# Shaping a minibinder against Shewanella PliI

The target was a PliI family inhibitor of I-type lysozyme from Shewanella, possibly a single domain of it: MSSDSYAKAFTLANGYSLVVVEGALEPRSIGSVQVSLYRNLDVGDFAASLAFVRDGTILKAELVDNSQKQQKLVVTTVTAGSGNYQSTQAVCVLGESLTLCQ

The starting design was a helical minibinder of 67 residues: SPNFFLDIARAIPPDLYKRDPEKFSEKVEAHLRKNFGESDEQIEKYREEQGGWEIVAAIMKLVLAQQ

Modelled complex:
Amino acid sequence: MSSDSYAKAFTLANGYSLVVVEGALEPRSIGSVQVSLYRNLDVGDFAASLAFVRDGTILKAELVDNSQKQQKLVVTTVTAGSGNYQSTQAVCVLGESLTLCQ
Amino acid sequence: SPNFFLDIARAIPPDLYKRDPEKFSEKVEAHLRKNFGESDEQIEKYREEQGGWEIVAAIMKLVLAQQ
Repeated sequence: MSSDSYAKAFTLANGYSLVVVEGALEPRSIGSVQVSLYRNLDVGDFAASLAFVRDGTILKAELVDNSQKQQKLVVTTVTAGSGNYQSTQAVCVLGESLTLCQ
Repeated sequence: SPNFFLDIARAIPPDLYKRDPEKFSEKVEAHLRKNFGESDEQIEKYREEQGGWEIVAAIMKLVLAQQ
């Protein structure tokens, strides 16, 4: 039985890392997305995190802006059951600040 | 925060979490105490900060894959 949750890491232009995961021990149909920022991922140098509600599971996550000063990640989710509707949530990074953005 | 994802991932297979999550957590905690001198309070703070041992195992796997 496989139940691997989505997890992905991104290296940002400023050398920081983002990690995107589905929240632990949550149903696939509803839960959270956790986005965490590390100054250095290999050594676990944590800087910040945020979470937002997901309807369904993460289909993909993409860096759409990756400059030295700011970065933007777009997380796409897909609903469970029939319909398979997609939605997006952007997360903006400015230094060590994480916010939900457009 | 402890500087250890890669060190722990090289010592404890991340896939152990799926086979035996209790043994995984015991091995990670023991590793932190023995090799990094972490107290029980520091270990619990770390676990909460990362979002639980399942997420720690996922990050360990990601870090290994990037080597």

The site lay across the target's strands, where A7, V19, V21 and Y38 offered a largely nonpolar surface, bordered by a short helical stretch at L41 to V43 and a loop around A24. The binder's N-terminus and first helix met the helical stretch, its fourth helix reached Y38, and its fifth lay across the strands.

Every structure and outcome here was computed from a predicted interface, and none was measured. In each round, a script made changes to the binder, always starting from the running best.

## The third helix and the central face

Round 1 tried H31Y, and predicted affinity stayed about level. Neither histidine nor tyrosine at this third-helix position kept up any contact with the target. Elsewhere, binder F4 came against target V43 and binder I59 against target Y38, while binder V63 left target D42. The starting design remained the running best.

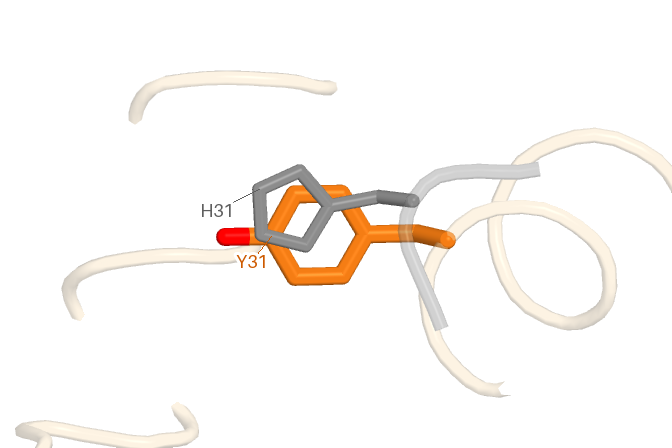
H31Y, with the old side chain gray and the new one orange; target residues, blue in the close-ups, are too distant to appear here. Here and below, any dashes link polar atoms that lie close in one sampled model; the discussion ignores those that don't recur across predictions.

In round 2, I55V ranked worse. The fifth-helix isoleucine had rested against target V21 and A24, and with valine the model could not place the binder reliably. Valine is just one carbon smaller, which suggests that this patch needed the isoleucine's full reach.

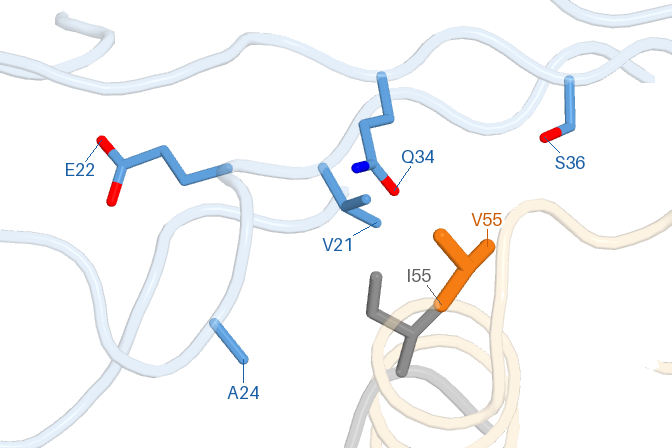
I55V beside target V21, A24, Q34 and S36.

Round 3 paired F5A with E54A, and predicted affinity decreased sharply. Binder F5, in the first helix, had nestled among target Y38, L41 and G44, its backbone hydrogen-bonded to that of D42. Binder E54, in the fifth, had leaned on target A24. No dependable pose emerged. Losing the aromatic ring is a plausible cause, though the changes were not tested separately.

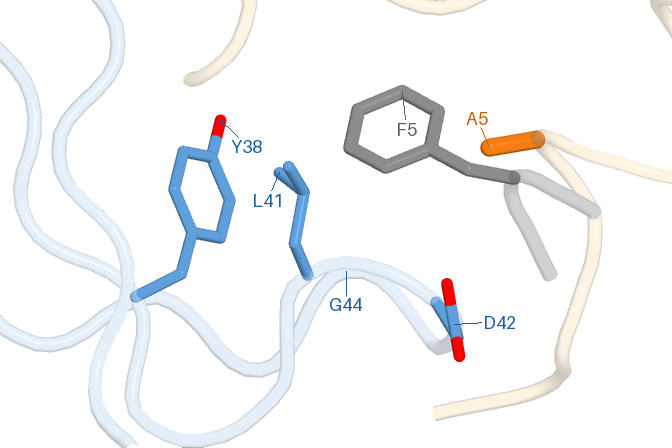
F5A among target Y38, L41, D42 and G44.

Q50M, in round 4, was predicted to be harmful. The fourth-helix glutamine had both touched and hydrogen-bonded to target Y38, while its backbone bonded to target Q34. Methionine has similar length but no amide, so the side-chain hydrogen bond may have mattered. The variant's placement was too uncertain to confirm that.

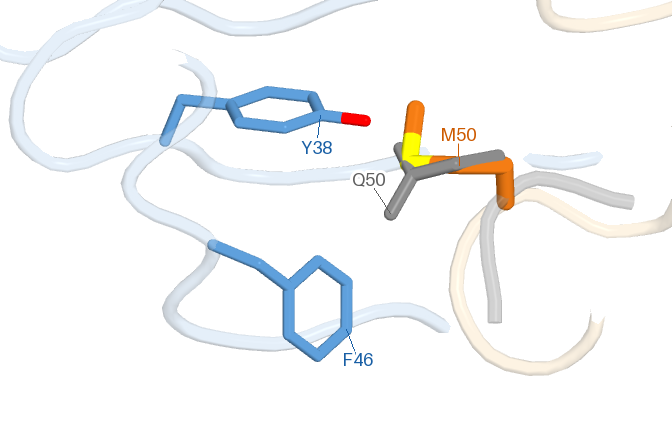
Q50M near target Y38 and F46.

Round 5 combined Q50R and L62R, leaving the design far less likely to bind, by the model. Arginines replaced both the partner of target Y38 and a fifth-helix leucine that had lain along target A7 and K8. The complex was poorly defined. A positive charge beside K8 could have been unwelcome, as could losing the glutamine's amide.

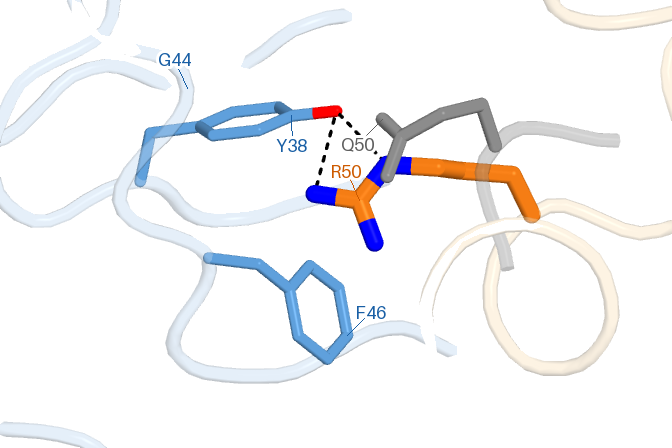
Q50R with target Y38, G44 and F46.

With F5D and I55D, round 6 ranked far worse. Binder F5 had covered target Y38 and L41, and binder I55 had covered target V21. Burying a carboxylate against such surfaces costs it its water without supplying a countercharge, which may be why no convincing arrangement appeared.

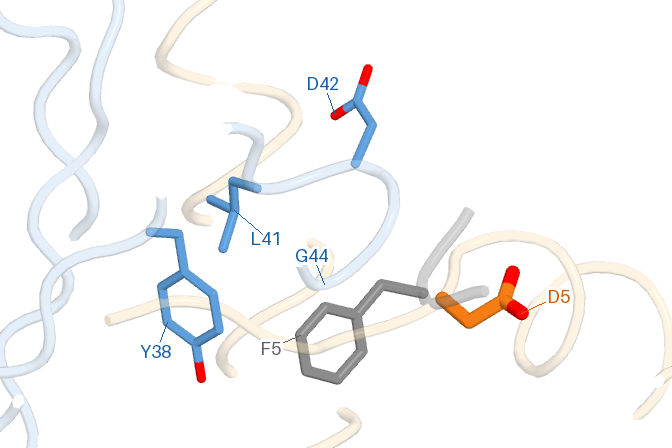
F5D laid onto the earlier design's pose, near target Y38, L41, D42 and G44.

Round 7 introduced Q50F and Q66F, a pair expected to reduce affinity. Binder Q66, late in the fifth helix, had only grazed target A9 and L41, and the new rings could not be located with confidence. Like methionine, phenylalanine at binder position 50 cannot reproduce the hydrogen bond to target Y38, although Q66F may also have contributed.

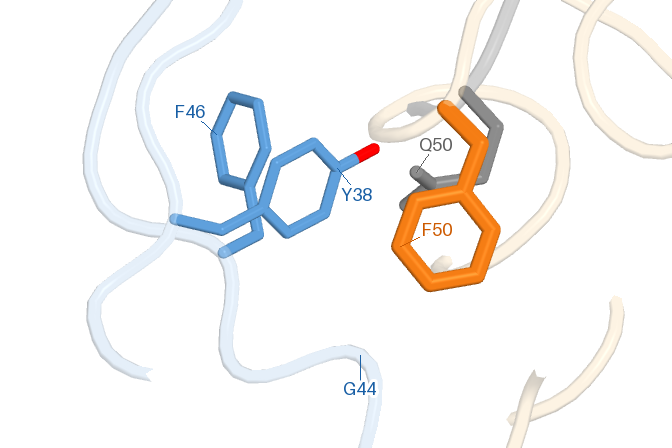
Q50F next to target Y38, G44 and F46.

## The N-terminus, the fifth helix and the rim

In round 8, N3I and F5Y together lowered predicted affinity. Binder N3, in the opening loop, had made a backbone hydrogen bond with target V43. Branched isoleucine might have disturbed that loop, or the tyrosine's hydroxyl might have fitted poorly among target Y38, L41 and G44. With the pose unresolved, both remain guesses.

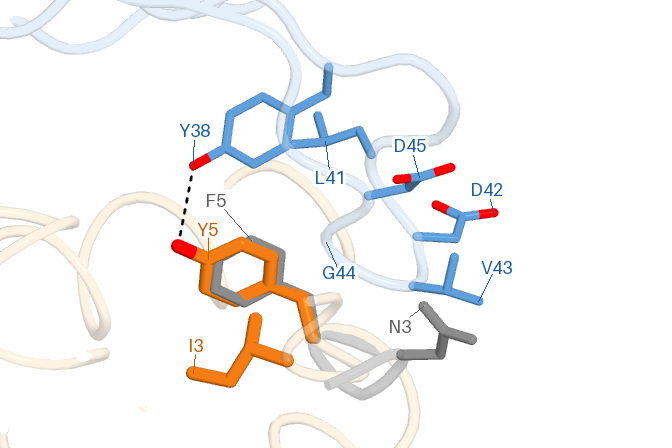
F5Y and N3I beside target Y38 and the stretch from L41 to D45.

Round 9 brought P2R and I59W, and the design ranked far worse. Binder P2 had only brushed target V43, whereas binder I59 sat against target V19 from within the fifth helix. Tryptophan may have been too bulky there, but the model gave no trustworthy structure in which to check.

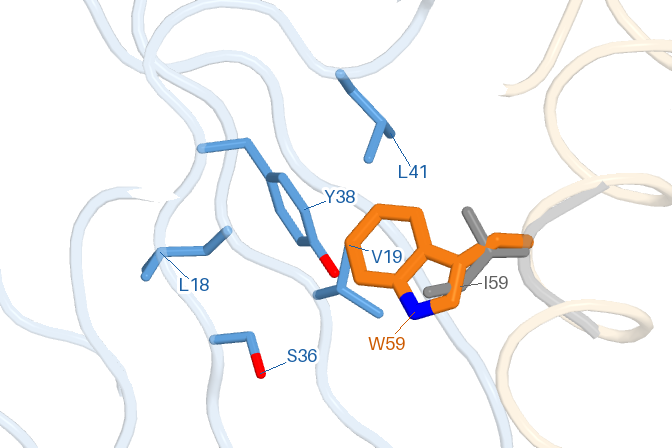
I59W laid onto the earlier design's pose, among target V19, S36, Y38 and L41.

The changes in round 10, K18V and E49I, were predicted to be harmful. They removed a salt bridge from the second helix to target D4, along with a fourth-helix glutamate that lightly touched target F46. Both added beta-branched residues, which helices tend to disfavor. The docking was uncertain, and the loss could not be pinned on either position.

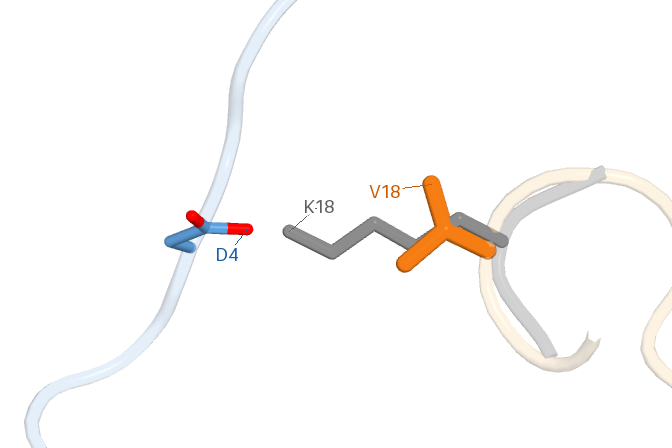
K18V laid onto the earlier design's pose, with target D4.

L62Y, in round 11, was predicted to be harmless, ranking about the same. Tyrosine kept the leucine's contacts with target A7 and K8 and extended to A9. The pose shifted: binder N3 and F4 traded backbone bonds with target V43 for hydrogen bonds with D42, and binder F5 lost its backbone bond. A ring apparently had room here, but the change was not kept.

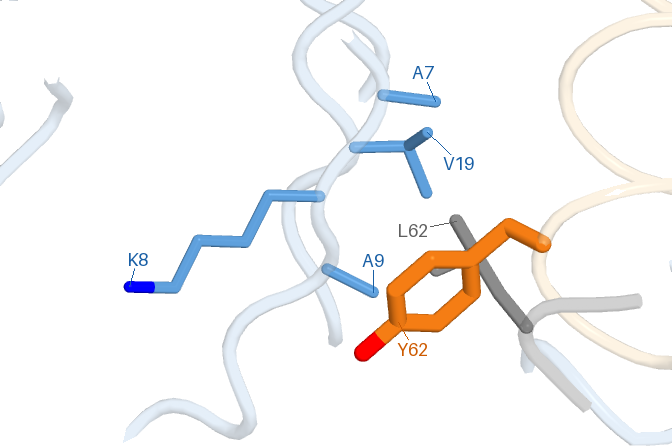
L62Y alongside target A7, K8, A9 and V19.

Round 12 joined N3S to I55A, and predicted affinity fell steeply. Serine could in principle preserve the loop's backbone bond to target V43, but alanine removed most of the side chain that had met target V21 and A24. No clear pose was found. The result echoed I55V, though N3S could have shared responsibility.

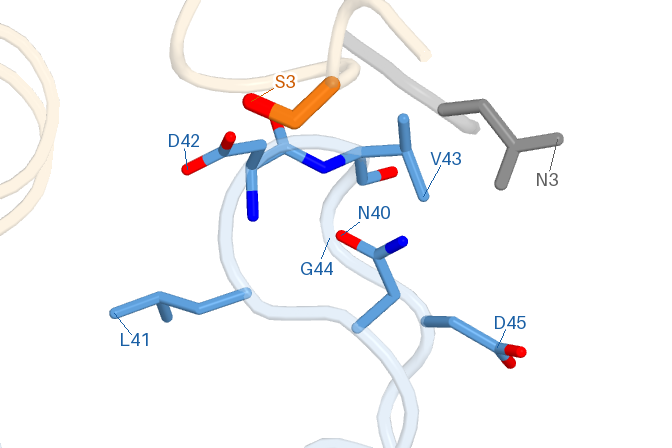
N3S laid onto the earlier design's pose, by target residues N40 through D45.

After K18R and I59F in round 13, the design was far less likely to bind, by the model. Arginine retained the positive charge that had paired with target D4, while phenylalanine put a rigid ring where isoleucine had met target V19. Crowding at binder position 59 would fit both this result and I59W, but neither variant was reliably placed and neither ring was tried alone. The starting design was still the running best.

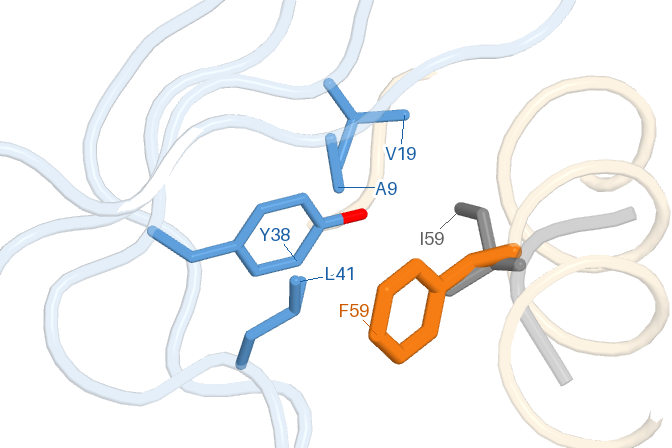
I59F among target A9, V19, Y38 and L41.

## The flanking helices and the edges of the site

Round 14 tested K18Q with E48R, and predicted affinity increased. Glutamine gave up the salt bridge to target D4 for a faint touch on target A24 and L25. Binder position 48, in the fourth helix, had no lasting contact before or after.

The pose also moved. Binder F4 switched its backbone bond from target V43 to D42 and settled against V43 and G44, while binder N3 and F5 lost their backbone bonds to the target. This new seating may explain the gain, though neither change can be credited alone. Both were carried forward in a new running best.

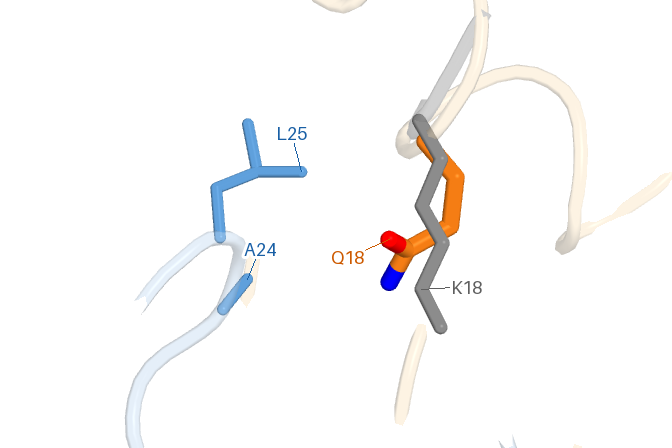
K18Q near target A24 and L25, with the old binder laid onto the new pose.

In round 15, F4G and E49I were expected to reduce affinity greatly. Glycine removed the ring that now lay against target V43 and G44, and may have loosened the first helix. Binder E49 had by then settled against target F46, with its backbone hydrogen-bonded to target S49. The variant had no well-defined pose, and either change could have done the damage.

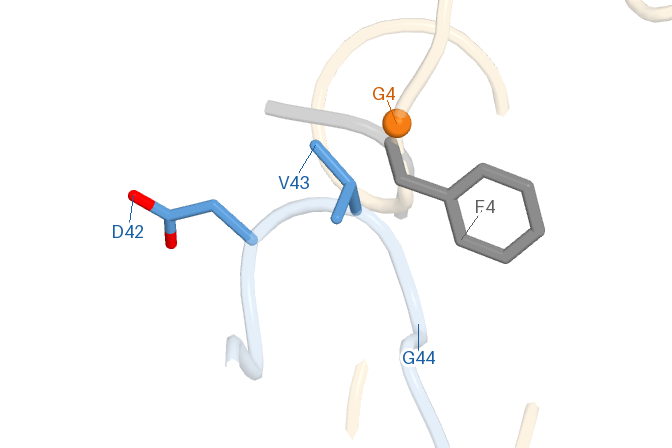
F4G beside target D42, V43 and G44.

P2S, the only change in round 16, ranked better and joined the running best. Serine, like proline, merely skimmed target D42 and V43, although distant binder L62 gained contact with target A9. The local contacts do not explain the improvement. Perhaps removing proline's constraint let the opening loop settle more comfortably.

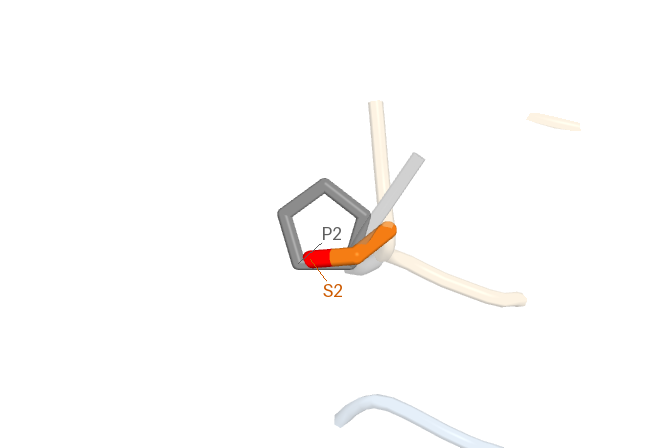
P2S, with no target residue near enough to be drawn.

Round 17 combined E38M and L62W, which were predicted to be helpful and were both kept. Binder position 38, in a loop, had no persistent target contact with either side chain. Tryptophan lay over target A7 and A9, dropping the leucine's contact with K8. A broad ring may cover those small alanines well, although its effect was not isolated. The gain came even as binder E54 moved close to the like-charged target E26.

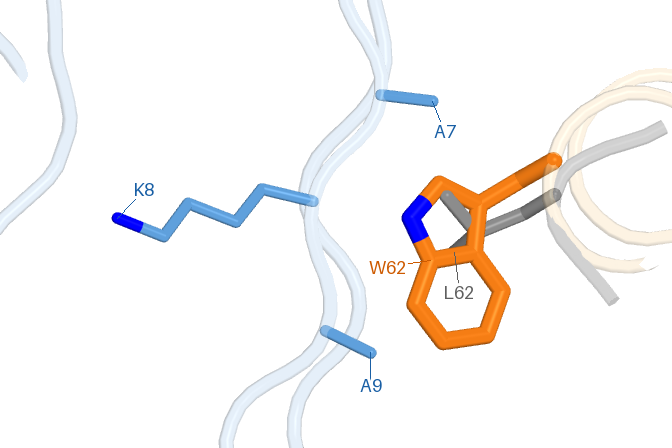
L62W by target A7, K8 and A9.

Round 18 tried Q18K with Y46F, and predicted affinity dropped sharply. Binder Q18 had been resting on target L25, while binder Y46, in the fourth helix, touched target G44 and hydrogen-bonded to its backbone. Phenylalanine lacks the hydroxyl for that bond, and lysine may have suited the shifted pose less well. No reliable structure emerged to separate these explanations, and both changes were discarded.

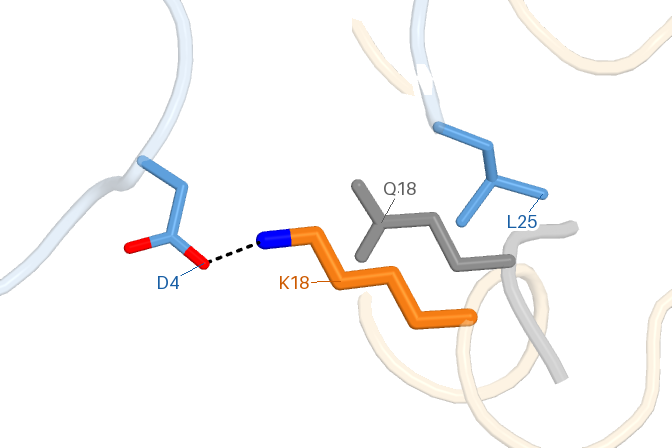
Q18K with target D4 and L25.

## The interface as a whole

The best design overall came from round 17. It carried P2S, K18Q, E38M, E48R and L62W, ranked far better than the start, and had a confidently predicted interface.

Its sequence was: SSNFFLDIARAIPPDLYQRDPEKFSEKVEAHLRKNFGMSDEQIEKYRREQGGWEIVAAIMKWVLAQQ

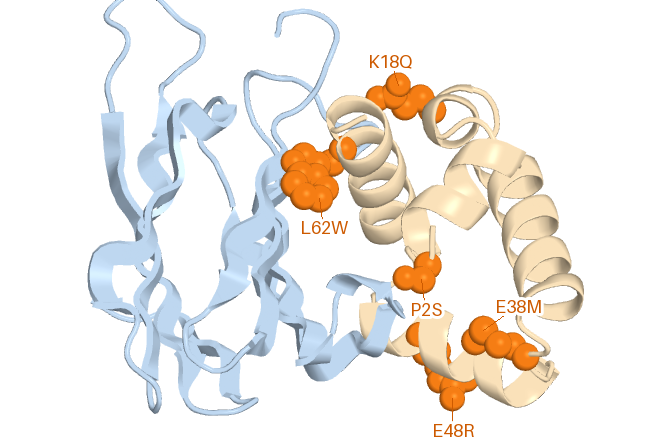
The final complex, with the target pale blue, the binder pale orange and the side chains that differ from the start as orange spheres.

For this target, the predictions favor a nonpolar center with closely matched side-chain sizes. In the final binder, F4 and F5 met the target's helical stretch and G44, with F5 also reaching Y38. Binder A58 covered target V21, binder I55 lay against target S36, and binder I59 fitted among target V19, Y38 and L41. Binder position 62 had room for a large aromatic over target A7 and A9.

Around that center, they favor well-placed polar groups: hydrogen bonds from binder Q50 to target Y38, from binder Y46 to the backbone of target G44, and from binder N3 to target D42. Serine was preferred to proline at binder position 2, and the best design did without the salt bridge to target D4, using a neutral glutamine beside target L25.

The clearest things to avoid in the binder, by the model, are shortening I55 and giving up the amide of Q50. Paired changes also argue, less directly, against replacing F4 or F5, putting aromatics at 59 or isoleucine at 49, removing the Y46 hydroxyl, and bringing charges onto the nonpolar face.